The target is ketopantoate hydroxymethyltransferase from Bacillales.

Target sequence, possibly a single domain: MIPTAFQSDIASFVESQIAKVQINGTFDITNFIVKSVVGNKVNMSYEIPFGSVAEVKTMALLKAGDQVISINDVYLPISSDTNITHTFTILEVG

Starting minibinder: EDLRELFRRALQEIMDILDNPEDSEEETRRKLEEVIRRYKERASEEEDEEFDEALEFLFDVALSLYNGGNGSSKRFRIEEEFEFEKSGKKKEQ

Modelled complex:
């Protein structure tokens, strides 16, 4: 039962550690259209350009120096420039 | 006494430790343990359960990010959602 102000501060810390998105372990996206914090959520938006990958199989958030914050299995064929809205929510277990 | 300001100071100390490229893993861990010890002692003096829980949560998140991988612990879990503008395929998370 952590107050919202503390949750927001923790989310801001996590947001500060996110440096890039890596698609399929190979294609880096470093330019976030949106990278901001609301409450306990880090809100991100970015574009996967047509021609960068034929299909998405994994999406990872990496720190500077390429340490992994998260990796997700996400299947998405890429037939055009594709905008991703990505929400990272930090939830208290209990 | 402003507990949010105290919390932000703990957060800043942790960020400074994690962002120092010259420290070894052993030295970084030692510094984090010292910060944890100091702020836990301060939390005991404040007798504020929510502040204590918030510090534990912060330390768990910080250690998870330092160690790398999908961050989860007994105190927190991560939920990620993806929306795609050029849809036609089911969302996987």
């Amino acid at each position: 039962m952590i107050p919202t102000a503390f949750q927001s501060d923790i989310a801001s810390f996590v947001e500060s550690q996110i440096a890039k998105v890596q698609i399929n372990g190979t294609f880096d996206i470093t330019n976030f259209i949106v990278k901001s914090v609301v409450g306990n959520k880090v809100n991100m938006s970015y574009e996967i350009p047509f021609g960068s990958v034929a299909e998405v199989k994994t999406m990872a958030l990496l720190k500077a120096g390429d340490q992994v914050i998260s990796i997700n299995d996400v299947y998405l064929p890429i037939s055009s420039d594709t905008n991703i809205t990505h929400t990272f929510t930090i939830l208290e277990v209990g | 006494e402003d507990l949010r300001e105290l919390f932000r100071r703990a957060l800043q100390e942790i960020m400074d430790i994690l962002d120092n490229p010259e420290d070894s893993e052993e030295e970084t861990r030692r510094k984090l343990e010292e910060v944890i010890r100091r702020y836990k002692e301060r939390a005991s003096e404040e007798e504020d359960e929510e502040f204590d829980e918030a510090l534990e949560f912060l330390f768990d998140v910080a250690l998870s990010l330092y160690n790398g991988g999908n961050g989860s612990s007994k105190r927190f879990r991560i939920e990620e959602e993806f929306e795609f503008e050029k849809s036609g395929k089911k969302k996987e998370q």

All structures and effects described here are computed predictions, and no binding was measured.

## Step 1: M15->K

With M15->K, the binder is predicted to bind more tightly than the starting design. Methionine and lysine both lie against target F13 from the binder's first helix. Lysine's long carbon chain may preserve that contact while its charged tip suits the solvent, though no new interaction explains the gain. This variant becomes the reference.

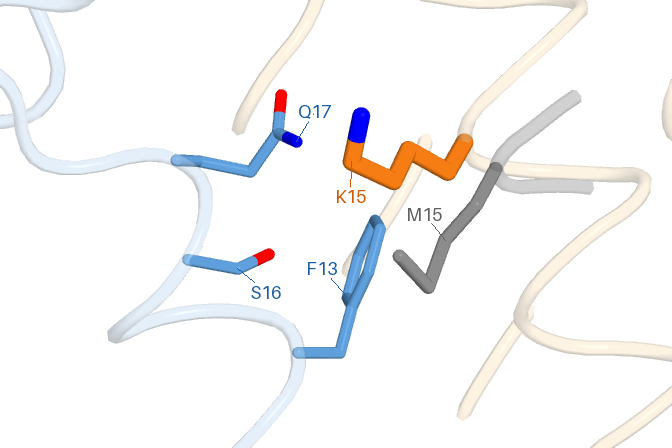
M15->K near target F13, S16 and Q17, with the old side chain gray, the new one orange and target residues blue. Dashes in these pictures mark polar contacts in a single prediction; the text follows the consensus of the predictions, so the two can differ.

## Step 2: R77->L + S87->E

This pair is predicted to destabilize the complex, and the reference stays. In the binder's first strand, L77 keeps its backbone pairing with target L91 but loses arginine's packing against L91 and V93. In the following loop, E87 gives up serine's side-chain contacts with target D81, although it gains a backbone hydrogen bond to S80. Lost packing or an acid placed near D81 could be responsible.

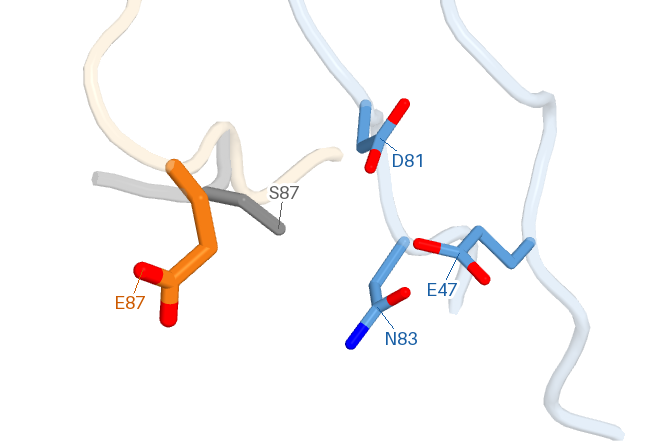
S87->E with target E47, D81 and N83.

## Step 3: L11->Y + F76->P

Weaker binding is predicted, so neither replacement is kept. In the first helix, Y11 still meets target F13 but loses leucine's contact with D9. Strand position 76 only grazes the target before and after, but proline lacks a backbone NH and may distort the strand. Consistent with this, neighboring binder R75 loses its backbone pairing with target V93.

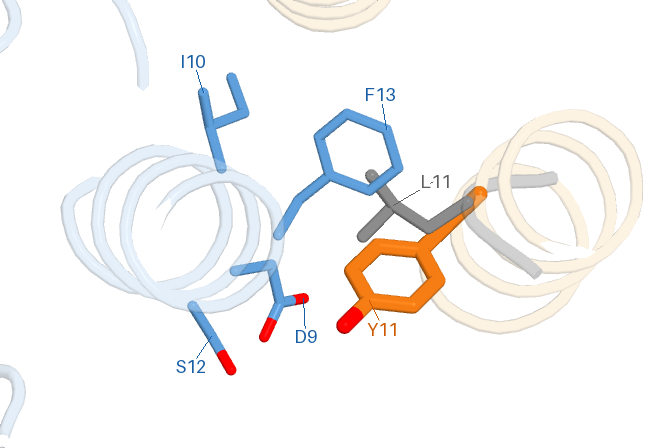
L11->Y with target D9, I10, S12 and F13.

## Step 4: L3->I + F76->W

The variant is predicted to bind more weakly and is set aside. Helix position 3 just brushes target F6 with either side chain. W76 makes fuller contact than phenylalanine, reaching target I2, L91 and E92, but binder I78 loses target I90. The larger ring may gain its contacts at the expense of nearby packing.

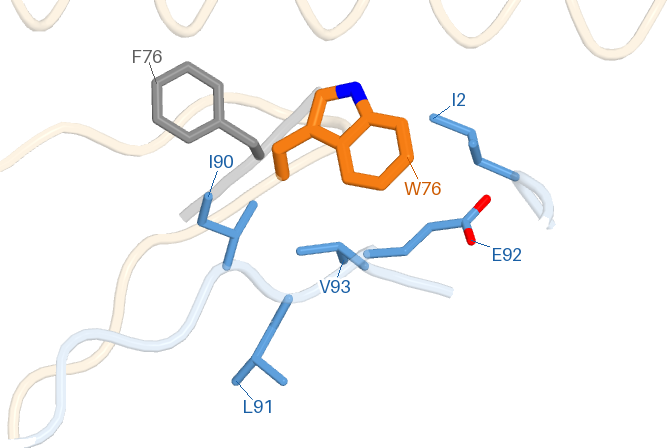
F76->W with target I2, I90, L91, E92 and V93.

## Step 5: E53->K + F57->L

Together, these replacements are predicted to stabilize the complex, and both enter the reference. In the binder's third helix, E53 sits close to the like charge of target E92, whereas K53 forms a salt bridge with it. The smaller L57 retains target I2 and I10 while losing I90 and E92 in this model. Relief of repulsion is a plausible cause, but neither replacement is tested alone.

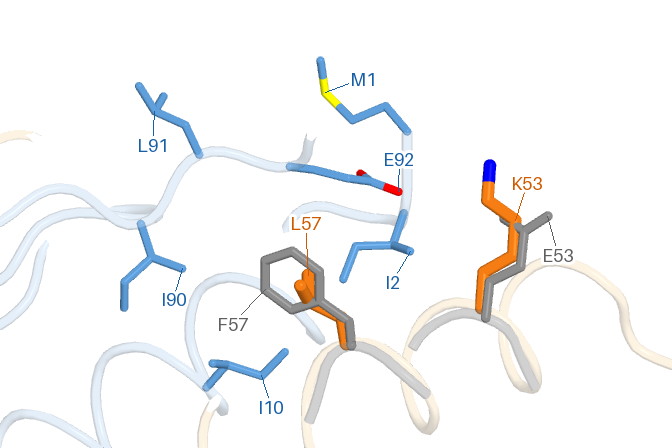
E53->K + F57->L with target M1, I2, I10, I90, L91 and E92.

## Step 6: L18->H

L18->H is predicted to weaken binding, leaving the reference unchanged. Leucine in the first helix rests against target F13. Histidine keeps that contact, adds Q17 and hydrogen-bonds to K63. These additions do not explain the outcome, though a polar ring may fit poorly beside F13.

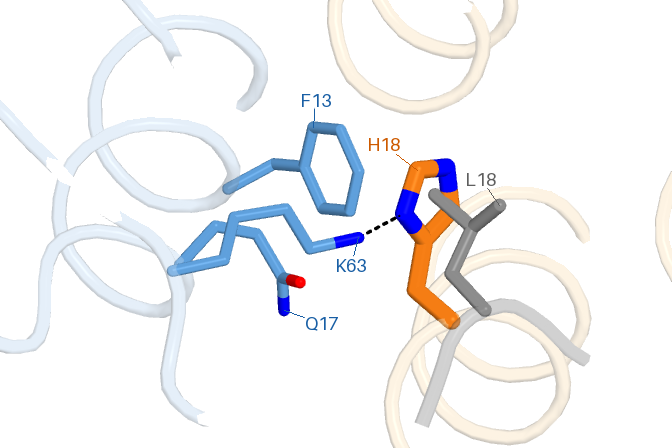
L18->H with target F13, Q17 and K63.

## Step 7: E81->F + F84->Y

Predicted binding is about the same, and the reference stands. Binder position 81 pairs with target T87 through its backbone, which either side chain permits. Farther along the strand, Y84 keeps target L76 but trades the hydrophobic V74 and I84 for T82. The shift appears tolerated in this combination.

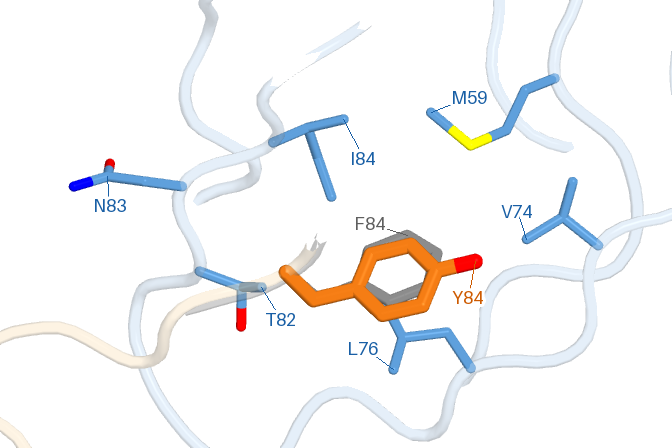
F84->Y with target M59, V74, L76, T82, N83 and I84.

## Step 8: K15->Y + G69->V

The complex is predicted to be destabilized, and the pair is dropped. Y15 adds target S16 to lysine's contact with F13. In a binder loop, however, V69 loses the backbone hydrogen bond that glycine makes with target V68. Glycine can adopt backbone angles that valine disfavors, which may account for the loss.

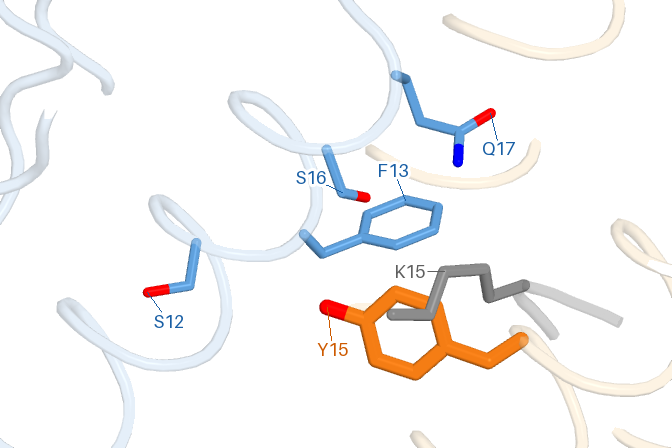
K15->Y with target S12, F13, S16 and Q17.

## Step 9: R4->H + K53->Q

These replacements leave predicted stability essentially unchanged and are not carried forward. H4 in the first helix keeps target F6 but loses A5 and the salt bridge to D9, while Q53 loses the bridge to target E92. Neither bridge seems essential. Any benefit at position 53 in step 5 may therefore come mostly from removing the acid.

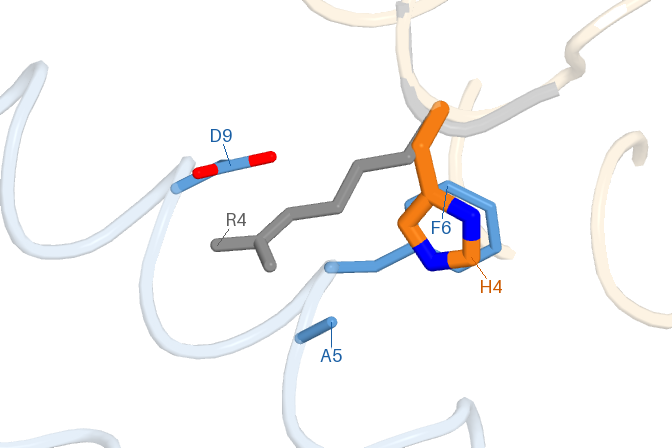
R4->H with target A5, F6 and D9.

## Step 10: F76->Y

The binder is predicted to bind much more weakly with F76->Y, so phenylalanine stays. Both rings make only marginal contact around target I90, L91 and V93, and the contacts do not explain so large an effect. The added hydroxyl may be hard to accommodate at this strand position.

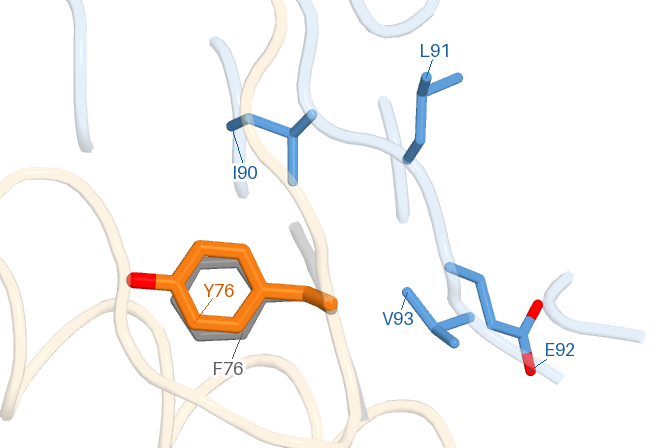
F76->Y with target I90, L91, E92 and V93.

## Step 11: L18->Q + Y66->L

No appreciable change in binding is predicted, and the reference is retained. Q18 exchanges leucine's contact with target F13 for a hydrogen bond to K63. In the third helix, where tyrosine only skims the target, L66 makes a backbone hydrogen bond to target Q67. The polar gains may offset the lost packing.

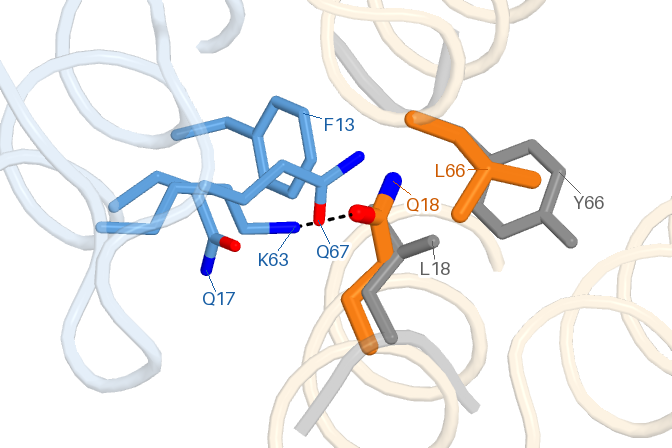
L18->Q + Y66->L with target F13, Q17, K63 and Q67.

## Step 12: R75->K + I78->M

This combination is predicted to destabilize the complex greatly and is discarded. Loop residue K75 preserves arginine's backbone pairing with target V93. On the strand, I78 touches target F88 and I90, but M78 keeps only F88. Branched isoleucine may fill this space and support the strand better than flexible methionine.

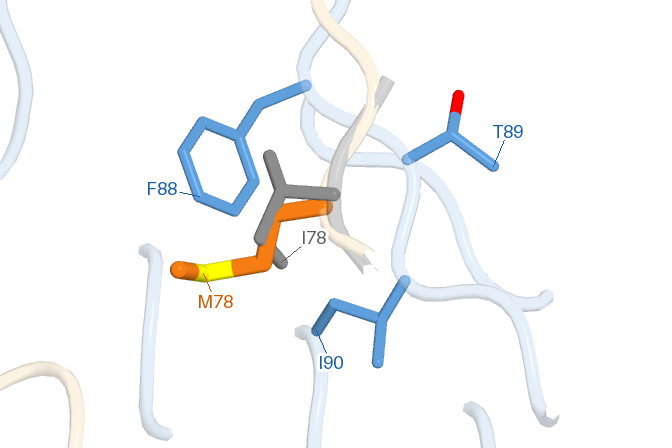
I78->M with target F88, T89 and I90.

## Step 13: L18->V + K91->L

Tighter binding is predicted, making this variant the new reference. V18 maintains leucine's contact with target F13. Binder L58 and V61 gain contact with F13 as binder L65 loses it, so the smaller side chain may let the helices settle differently. In the binder's second strand, L91 lightly touches target L76, where lysine had no lasting contact. Either replacement could contribute.

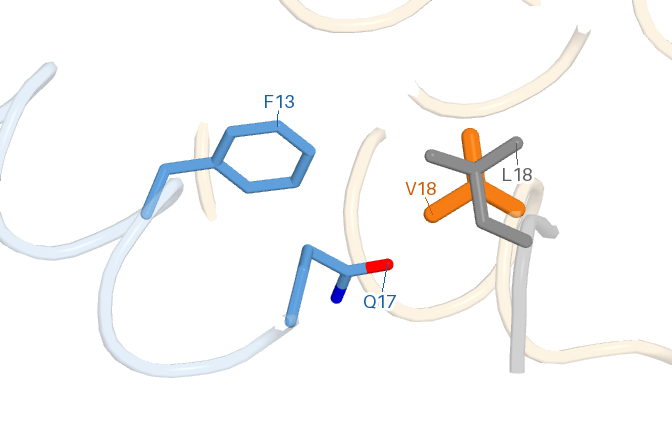
L18->V with target F13 and Q17.

## Step 14: K74->P + E80->I

The design is predicted to bind far more weakly, and the reference holds. P74 loses the loop's faint contact with target V93. On the strand, I80 touches target N72 and F88 but cannot make glutamate's hydrogen bonds to S70, N72 and H86. Leaving this polar cluster without its partner is probably costly, although the proline may also matter.

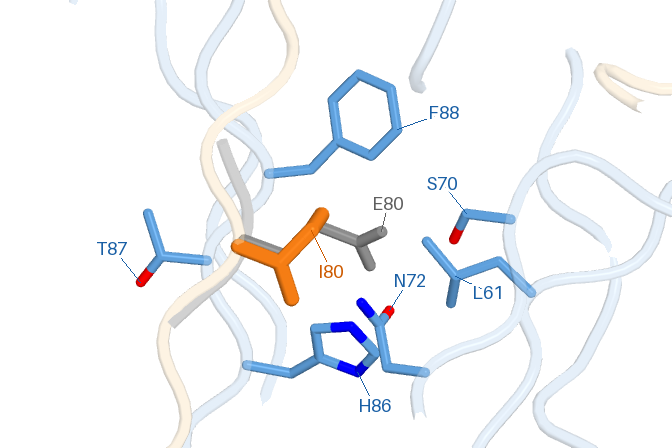
E80->I with target L61, S70, N72, H86, T87 and F88.

## Step 15: N70->P + F82->Y

Predicted stability falls with this pair, which is not adopted. P70 loses asparagine's light contact with target I69 and S70. On the strand, Y82 keeps target M59, V74 and H86 and now hydrogen-bonds to N72. That bond may not repay the cost of burying a hydroxyl, or proline may strain the binder's loop.

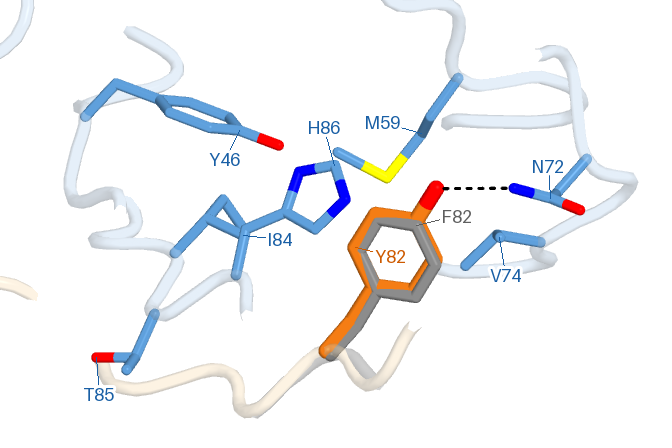
F82->Y with target Y46, M59, N72, V74, I84, T85 and H86.

## Step 16: I78->T + E80->I

A large destabilization is predicted, and the reference remains. T78 keeps target F88 but loses I90, as methionine did, so branching alone seems insufficient. I80 again forfeits the hydrogen bonds to target S70, N72 and H86. The recurring losses suggest that both strand positions matter, though neither is changed alone.

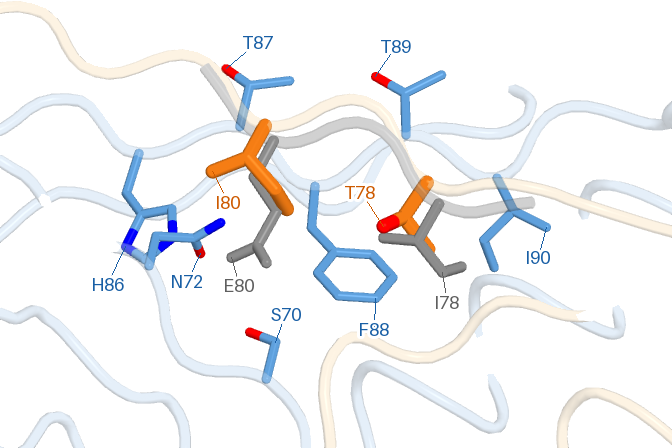
I78->T + E80->I with target S70, N72, H86, T87, F88, T89 and I90.

## The resulting design

The best design comes from step 13 and carries M15->K + L18->V + E53->K + F57->L + K91->L. It is predicted to bind much more tightly than the starting design, with a confidently modelled interface.

Final sequence: EDLRELFRRALQEIKDIVDNPEDSEEETRRKLEEVIRRYKERASEEEDEEFDKALELLFDVALSLYNGGNGSSKRFRIEEEFEFEKSGKKLEQ

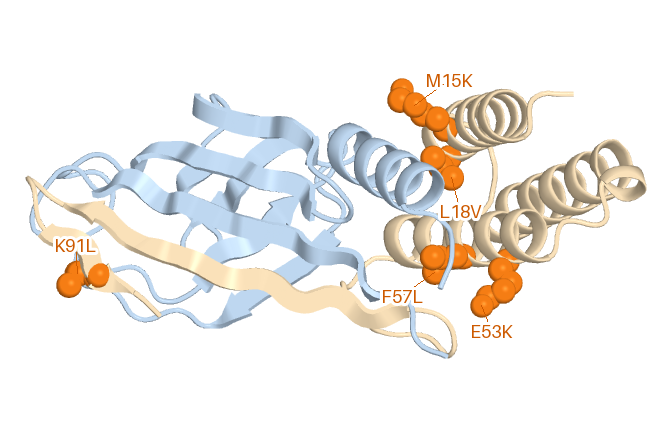
The final complex, with the target pale blue, the binder pale orange and side chains that differ from the start as orange spheres.

## What this target wants

The predictions favor a binder that pairs a strand with the target's backbone from N83 to V93 and covers target I2, F6, I10 and F13 with helices. The helical face is largely hydrophobic, using binder F7, L11, I14, V18, F51, A54, L57, L58 and V61. Lysine is favored over methionine at binder position 15. At position 53, near target E92, lysine or glutamine appears preferable to an acid.

Along the binder's strand, the predictions favor F76, I78 against target F88 and I90, and E80 hydrogen-bonded to target S70, N72 and H86. Binder F82 and F84 cover the hydrophobic surface around target V74.

The clearest things to avoid are tyrosine at binder position 76 and histidine at 18, each unfavorable on its own. Evidence from paired replacements also argues against changing binder G69, I78 or E80, or placing proline at 70, 74 or 76. Added contacts alone are a poor guide, since several variants gain them and are still predicted to bind more weakly.